# Minibinder design against Cladocopium goreaui nucleoside 2-deoxyribosyltransferase

The target is nucleoside 2-deoxyribosyltransferase from Cladocopium goreaui.

Target sequence: MEPDEPQADDEAMPSAAPRPGRCHLLLSGRFNSERVNNYMKAVKRRLEERRIPAYMVQAQVGQSFAELAWIGLSRAKGMVAFCTSDYGAYTGAGYETFHELEYAHDHQLQIFPIRLCEEWPPAPQDNPRGTIQNKLVFKNGLAFIDDRQMNNAEGAADQIADSVTSSGILFN

Starting minibinder: SDDRVDIIMTREEKEELVRLLVNEGGKVAGLTEKEAKLAAEIFMGRSFRNLKRRGMRFLRDNPEKEEVRRKFERLIEELERRQ

Here is the predicted structure of the unmutated complex.
């Protein structure tokens, strides 16, 4: 995994050929449950219907999840955090919601938490650093979308889209 | 001073910055004593630029904390002036 720029907020630009870069919301979540994966896809679909680009890491055969996650993160204007109870857990895979949240917070990206778990903030059992980070980011006055029943992906996406529109976040 | 240049802090300087960030951030976040200790250890591994950005975000999200702002700004100004 290479942090392409010397600083994450560096817009080191352009080569002679236009870079195929889209500004988007990164969809940050655990890919360890079909239910959660389908929920994230539903949120993605609705955001795109609302003309908000959304990036969800999907690796095909031969592709690196870590590389795709870095690309999505480095081009993000904001991040949707799909806060399951294990958000921020350590996976050992070199790409993880912990790292994505750290980057988004450190680079002052807009973060849109969707609460998908009863304990708030999520406290992943196997990563005390993830628990600490979740508390520092999510309990610091940041409003969340409550969809603990995981049954209103379109409503959650609409709330995010309304917030993006009202805050003037622009995508290219 | 120029934010593009990262600053090498002495251990004592870094401990002071980290203490400020963890104490104030931890109060708002509801960290336990054990969690605050671990947070401080984690922050000791971060660069000046990283810690400064964390503090700036904290103050943005907590604009009513004027005393913390003054302490933070004074500390950052002193560190940057020494470069």
């Amino acid at each position: 995994m290479e942090p392409d720029e010397p600083q994450a907020d560096d817009e080191a630009m352009p080569s002679a050929a236009p870079r195929p870069g889209r500004c988007h919301l990164l969809l940050s979540g655990r890919f360890n449950s079909e239910r959660v994966n389908n929920y994230m896809k539903a949120v993605k679909r609705r955001l795109e219907e609302r003309r908000i680009p959304a990036y969800m890491v999907q690796a095909q055969v031969g592709q690196s999840f870590a590389e795709l996650a870095w690309i999505g993160l480095s081009r993000a204007k904001g991040m949707v955090a799909f806060c399951t109870s294990d958000y921020g857990a350590y996976t050992g895979a070199g790409y993880e919601t912990f790292h994505e949240l750290e980057y988004a917070h450190d680079h002052q990206l807009q973060i849109f938490p969707i609460r998908l778990c009863e304990e708030w903030p999520p406290a992943p059992q196997d990563n005390p650093r993830g628990t600490i980070q979740n508390k520092l980011v999510f309990k610091n006055g940041l409003a969340f979308i409550d969809d603990r029943q995981m049954n209103n992906a379109e409503g959650a996406a609409d709330q995010i889209a309304d917030s993006v529109t009202s805050s003037g976040i622009l995508f290219n | 001073s120029d934010d593009r240049v990262d600053i090498i802090m002495t251990r004592e300087e870094k401990e002071e910055l980290v203490r400020l960030l963890v104490n104030e951030g931890g109060k708002v976040a509801g960290l336990t004593e054990k969690e605050a200790k671990l947070a401080a250890e984690i922050f000791m591994g971060r660069s000046f630029r990283n810690l400064k950005r964390r503090g700036m975000r904290f103050l943005r999200d907590n604009p009513e904390k004027e005393e913390v702002r003054r302490k933070f700004e004074r500390l950052i100004e002193e560190l940057e002036r020494r470069q």

Every structure and every effect on binding described here comes from computation, and none has been measured in an experiment.

## The loop after helix 1

Round 1 makes the swaps A29I+L31F in the starting binder, the first template, and the result ranks worse. In the template, A29 ends helix 1 against target K135 and L136, while L31, in the following loop, lies against target I132 and K135. I29 keeps the same partners, and F31 trades target K135 for L136. The binder shifts, bringing its F43 onto target L136 and taking its V28 and N62 away from target N140. The added bulk probably changes how the binder sits.

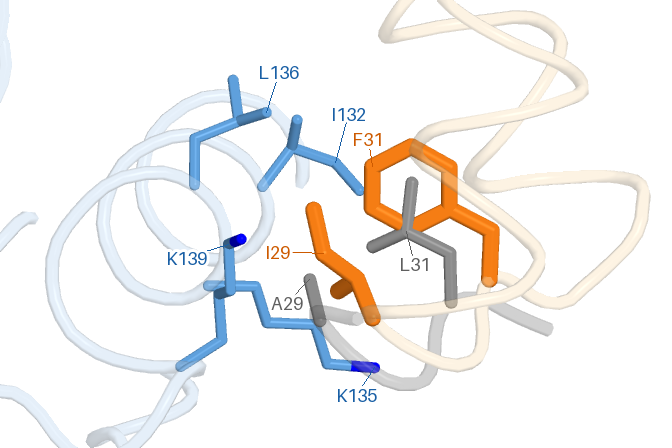
A29I+L31F beside target I132, K135, L136 and K139, with old side chains in gray, new ones in orange and target residues in blue. The close-ups each come from a single predicted structure, whose polar contacts are dashed; the description keeps to bonds found in a majority of the models.

Round 2, A29G+F58L, scores below the template. Without its methyl group, position 29 leaves target L136 and only grazes target K135 and K139. On helix 3, F58 brushes target N140, whereas L58 finds no lasting partner. Both swaps remove a little contact surface, and either could account for the drop.

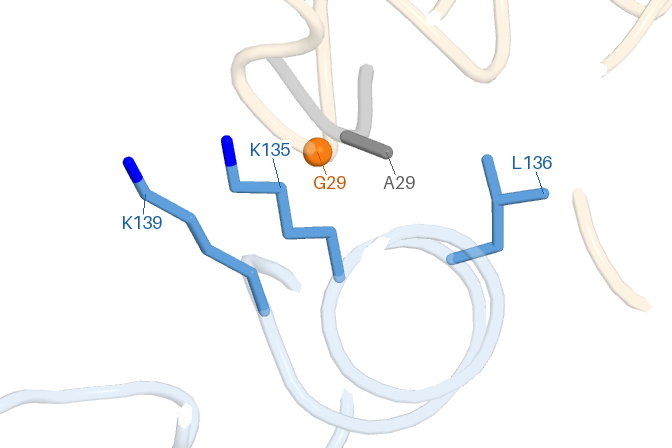
A29G with target K135, L136 and K139.

In round 3, R4I+L31V+R60H gives a far poorer predicted binder. The variant cannot be placed reliably on the target, so only the old contacts offer clues. Binder R4 has no regular partner, R60 on helix 3 skims target Q108, and L31 rests against target I132 and K135. A shorter valine may fail to reach that pair, but the swaps cannot be judged separately.

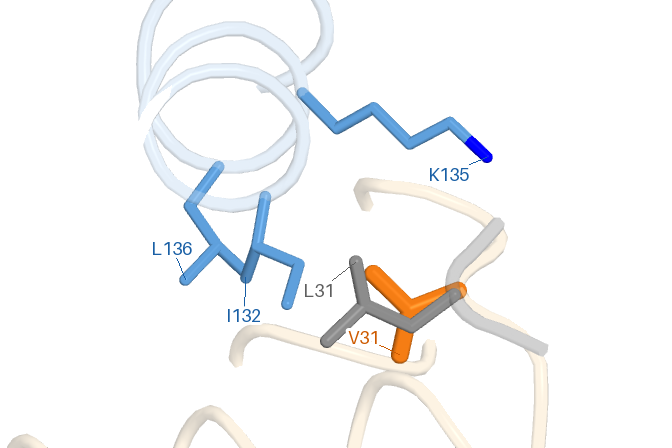
L31V near target I132, K135 and L136.

## The polar contacts of helices 2 and 3

Round 4 tries E35N+R57E, which ranks far worse. In the template, E35 on helix 2 lies along target I132 and K135 and forms a salt bridge with the lysine. Binder R57 on helix 3 hydrogen bonds to the backbone of target H105 and L109. Asparagine has no charge for the salt bridge, and glutamate cannot donate hydrogen bonds to backbone carbonyls as arginine does. Either loss could explain why no dependable binding mode emerges.

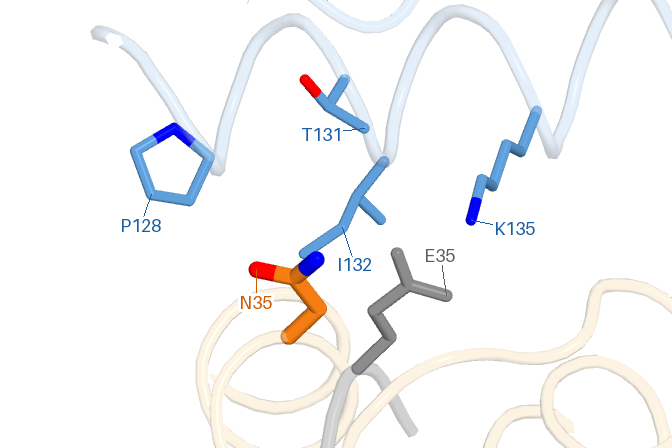
E35N among target P128, T131, I132 and K135.

With E35Y+R54Y, round 5 scores far below the template. Binder E35 normally pairs with target K135, and R54 on helix 3 pairs with the acidic target residues E102 and D106. Tyrosine is bulky and neutral, so it can replace neither charge. The modelled complex is too uncertain to show new contacts, but lost charge pairing is a reasonable inference.

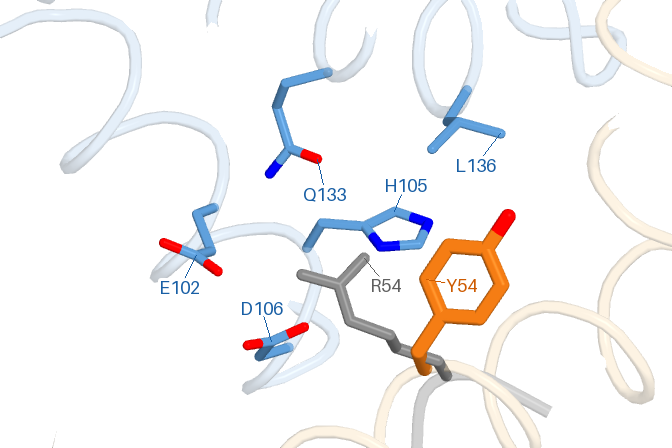
R54Y with target E102, H105, D106, Q133 and L136.

Round 6 combines A29G+N50Q and ranks better, so this design becomes the template. G29 again makes only glancing contact with the target, and Q50 on helix 3 gives up the hydrogen bond from N50 to target D106. The gains appear nearby: the backbone of binder G30 hydrogen bonds to target K135, binder L31 reaches target L136, and binder R54 settles against target H105. Glycine may let the loop adjust, but the same swap is part of the poorer design in round 2, so the credit belongs to the combination.

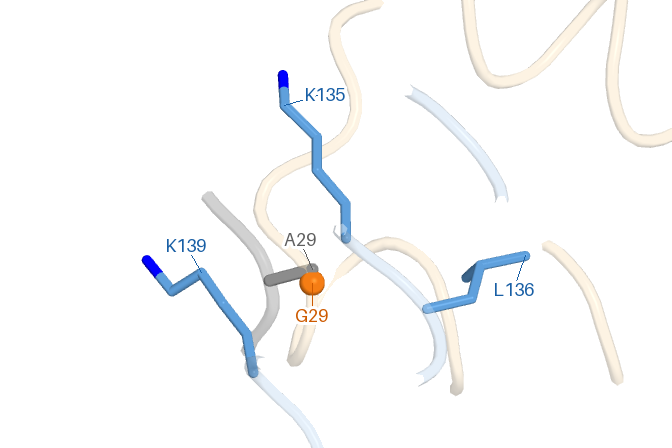
A29G next to target K135, L136 and K139.

## The face of helix 2 and the end of helix 3

Round 7, A39F+F58L, yields a poorer predicted binder than the new template. On helix 2, A39 hardly reaches target I132, while F39 covers both I132 and L136 of the target. Binder L31 loses its own contact with target L136, which suggests that the ring displaces a neighbor. Meanwhile, position 58 moves from target N140 to target H105. F58L has now appeared in two poorer designs, though never alone.

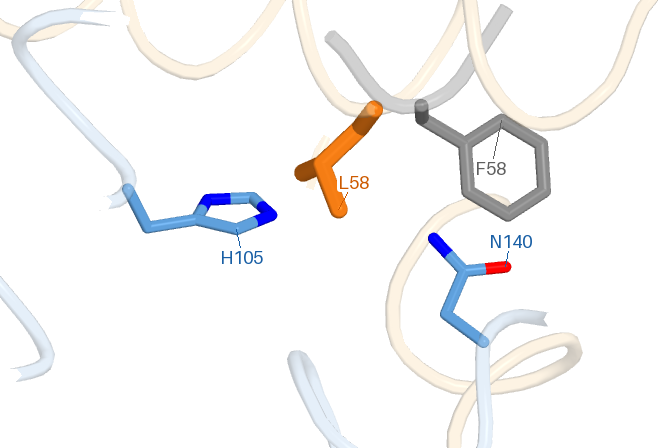
F58L with target H105 and N140.

Round 8 introduces L38Y+R60D+N62F and ranks far worse. Y38 on helix 2 keeps the leucine's contact with target I132 and adds target P128, while position 60 stays at the fringe of target Q108. In the loop after helix 3, N62 hydrogen bonds to target N140, but F62 cannot and leans on target K139 instead. Binder V28 also loses target N140. The looser hold on that asparagine may matter, as may the charge reversal at position 60.

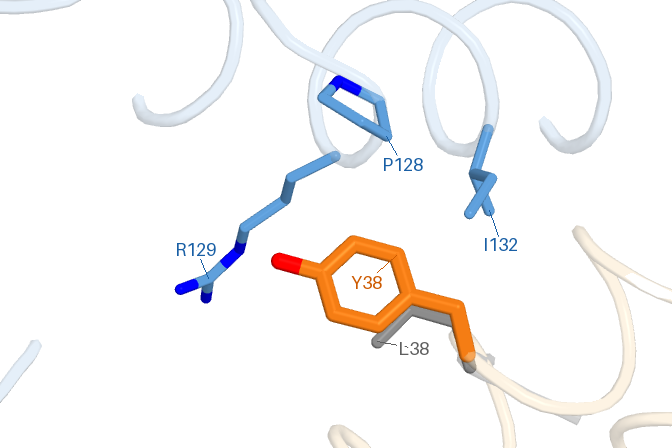
L38Y beside target P128, R129 and I132.

In round 9, R4V+R60N scores above the template, and both swaps are carried forward. Position 4 has no stable target contact before or after, and N60 skims target Q108 just as R60 does. Along helix 3, R53 gains contact with target D106 and H107, and binder R54 with target D106, although the bond from binder G30 to target K135 disappears. The swapped residues' own contacts do not explain the gain, so the effect may be indirect.

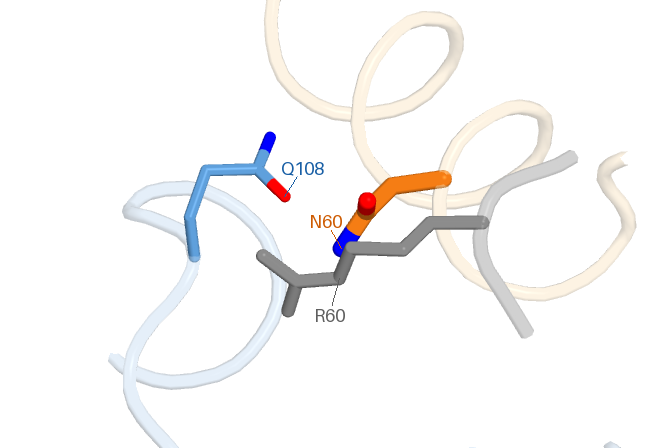
R60N and target Q108.

## Around target D106 and R129

Round 10 tests I42T+R54A, a far poorer predicted binder. In the template, I42 on helix 2 rests against target R129, which the smaller T42 scarcely reaches. Binder R54 forms salt bridges with target E102 and D106, lies against target H105 and hydrogen bonds to target Q133. A54 retains only a faint contact with target D106. The missing arginine looks like the larger loss, in keeping with round 5, but neither round changes it alone.

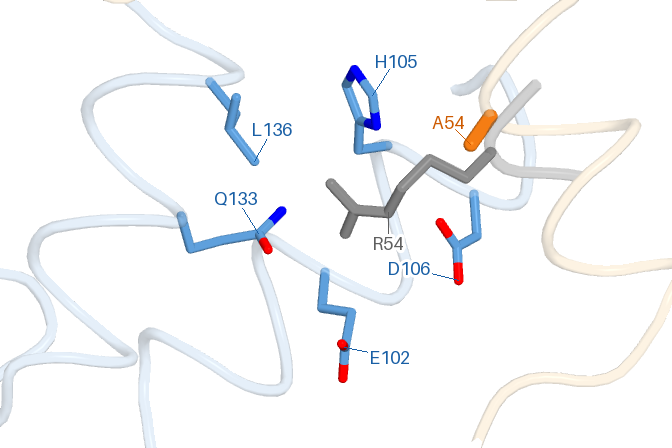
R54A among target E102, H105, D106, Q133 and L136.

The round 11 pair, R57N+N62Y, scores far below the template. Asparagine is probably too short to reach the backbone of target H105 and L109 as R57 does, or to lie along target H105 and Q108. Tyrosine puts a large ring where the small amide of N62 bonds to target N140. These explanations rest on the template's contacts, since the variant has no trustworthy placement.

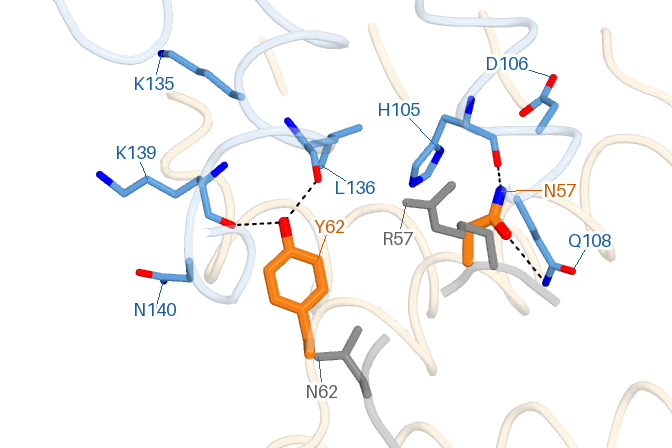
R57N+N62Y with target H105, D106, Q108, K135, L136, K139 and N140.

Round 12 makes E35D+Q50R and ranks far worse. D35 keeps the salt bridge to target K135 and the contact with target I132, but no longer lies along the lysine. R50 forms salt bridges with target E102 and D106, where Q50 only grazes the aspartate. However, binder R54 loses its close fit against target D106 and its bond to target Q133, and binder R53 slips off target H107. Another arginine may crowd an acidic patch that already has partners, or the shorter acid at position 35 may be the problem.

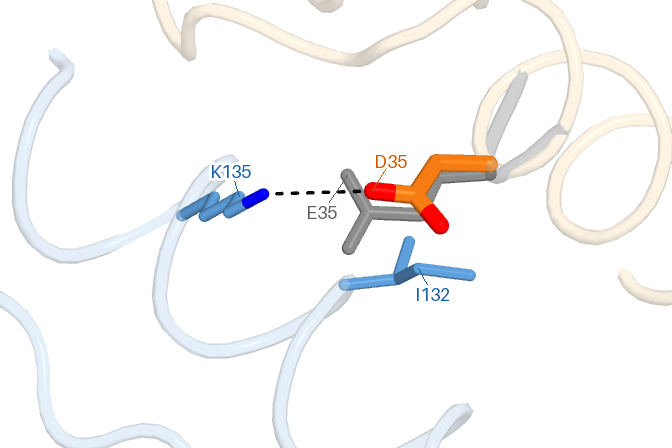
E35D beside target I132 and K135, with the old binder superimposed on the new pose.

In round 13, L38I+I42E+D61H produces a far poorer predicted binder. I38 keeps target I132 but loses target P128, and E42 adds a salt bridge to the existing contact with target R129. At the end of helix 3, D61 hydrogen bonds to target N140, whereas H61 has no consistent partner here. Binder V28 loses target N140 and binder R53 loses target H107, despite new contacts from binder G30, F58 and K65. A sensible-looking charge pair is not enough to carry this set of swaps.

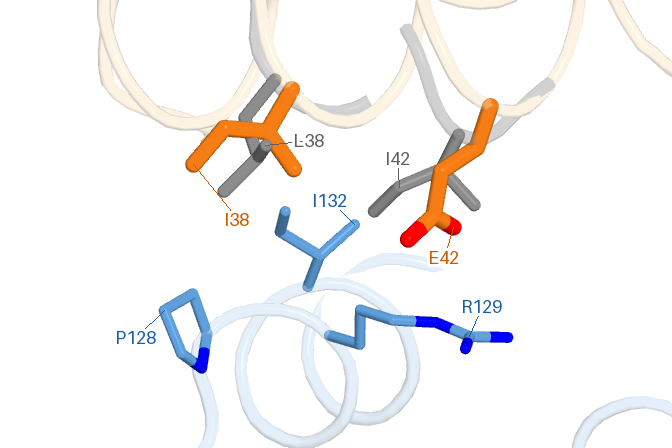
L38I+I42E near target P128, R129 and I132.

## Around target K135, L136 and N140

Round 14, G29A+F43Y+D61H, ranks better and supplies the next template. Restoring alanine at position 29 puts a methyl group back against target K135 and L136. On helix 2, Y43 sits against target L136, which F43 only brushes. H61 replaces the aspartate's hydrogen bond to target N140 with one to that residue's backbone, a contact it lacks in round 13.

Elsewhere, binder Q50 now hydrogen bonds to target D106, while some contacts lapse, including that of binder L31 with target I132. Fuller cover of the hydrophobic target L136 is a plausible reason for the gain, though no single swap can claim it.

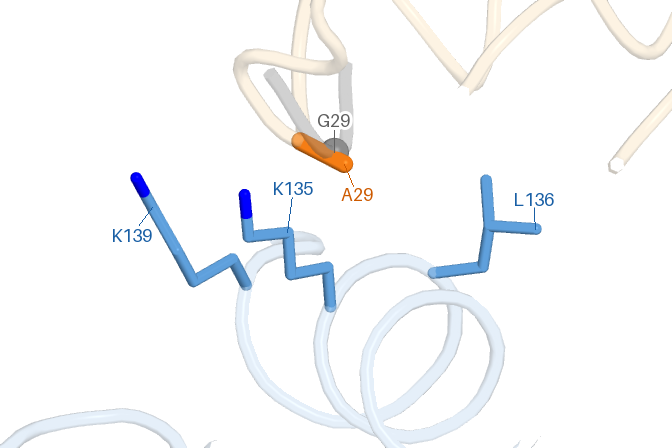
G29A with target K135, L136 and K139.

With E35V+F58L+N62D, round 15 scores far below this template. Valine cannot form the salt bridge that E35 makes with target K135. The other swaps both alter partners of target N140, which touches the ring of binder F58 and hydrogen bonds with binder N62. Two parts of the interface are thus changed at once, and the prediction settles on no reliable arrangement.

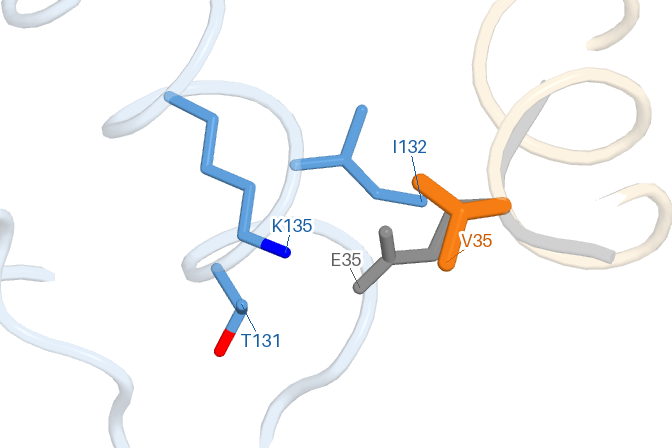
E35V near target T131, I132 and K135, with the variant superimposed on the template's pose.

Round 16 brings in L31M+F58Y and ranks far worse. M31 keeps the leucine's contacts with target K135 and L136 and adds target I132, while Y58 stays against target N140. Binder R57 and H61 pick up contacts, but binder A29 leaves target L136, and the histidine loses its bond to the backbone of target N140. These losses may contribute, but the contacts do not readily explain so large a drop from such conservative swaps.

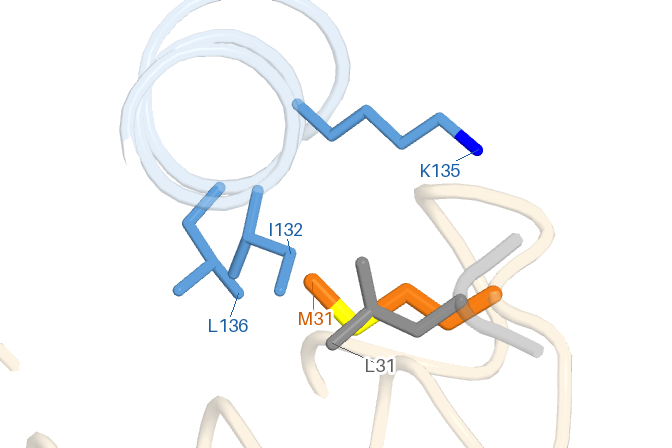
L31M beside target I132, K135 and L136.

In round 17, I42L+Y43F+N62H is a far poorer predicted binder than the template. L42 still meets target R129, but F43 falls back to a light touch on target L136, and H62 rests against target N140 without the asparagine's hydrogen bond. Binder L31 shifts from target L136 to target I132, and binder Q50 loses its bond to target D106. New contacts from binder G30 and A39 apparently do not compensate. The result fits a role for Y43 and N62 without isolating either.

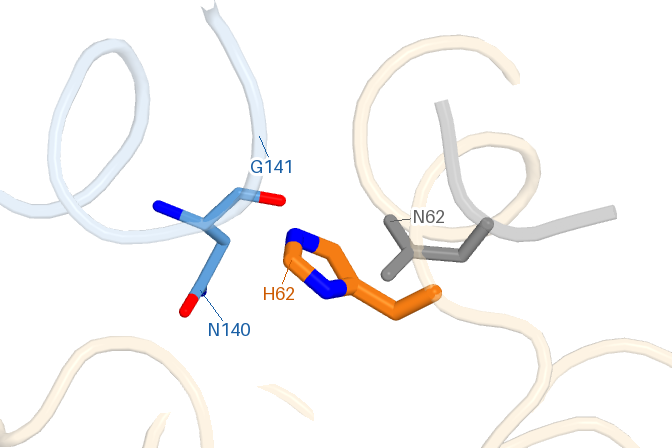
N62H with target N140 and G141.

Round 18, E35K+Y43D, scores far below the template. K35 puts a positive charge where glutamate pairs with target K135, and D43 puts a short, charged side chain where tyrosine covers target L136. Charge repulsion and the cost of burying an acid are both likely, though the complex is too uncertain to show either.

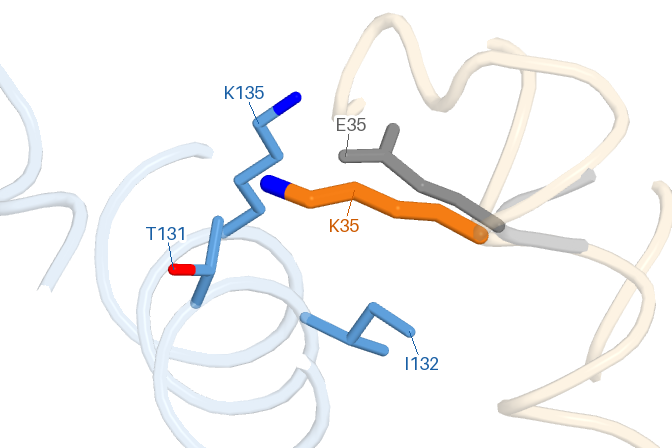
E35K beside target T131, I132 and K135, with the variant overlaid on the template's pose.

## The whole interface

The best design is the template from round 14, which differs from the start by R4V+F43Y+N50Q+D61H, with position 29 back at alanine. It ranks far better than the starting binder, and its interface is predicted with confidence.

Final sequence: SDDVVDIIMTREEKEELVRLLVNEGGKVAGLTEKEAKLAAEIYMGRSFRQLKRRGMRFLNHNPEKEEVRRKFERLIEELERRQ

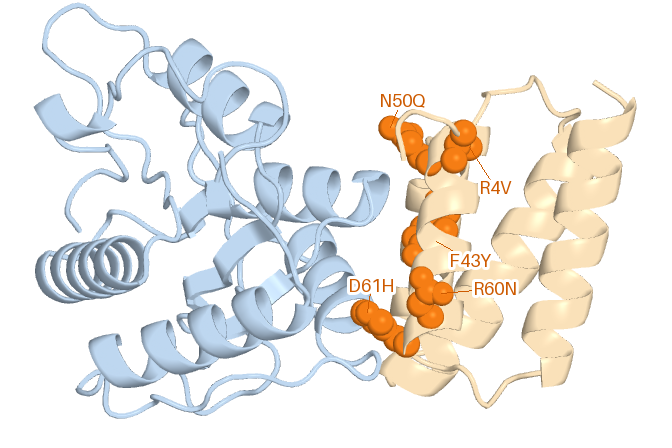
The final complex, with the target in pale blue, the binder in pale orange and the side chains of R4V+F43Y+N50Q+D61H as orange spheres.

The predictions favor a binder that matches three areas of the target, although every round changes several residues, so preferences at single positions are inferences.

Along the target helix bearing R129, I132, K135 and L136, they favor a fitted, mostly hydrophobic surface made of binder A29, L31, L38, I42 and Y43. Glycine is also tolerated at position 29, while designs with more bulk at 29, 31, 38 or 39 rank worse. Binder E35 supplies the negative charge for target K135, and every design that replaces it, even with aspartate, ranks far worse.

Around target E102 and D106, they favor long, positive side chains at binder R46 and R54, with R53 alongside and a neutral amide at position 50. Binder R57 extends this region by hydrogen bonding to the backbone of target L109.

At target N140, they favor hydrogen bonds from binder H61 and N62, flanked by the nonpolar V28 and F58. Binder positions 4 and 60 contribute little direct contact and can do without arginine.

The changes to avoid are replacing binder E35, R54, R57, F58 or N62, and putting charge against target L136. An extra salt bridge is no guarantee of better predicted binding, especially when established contacts are lost along the way.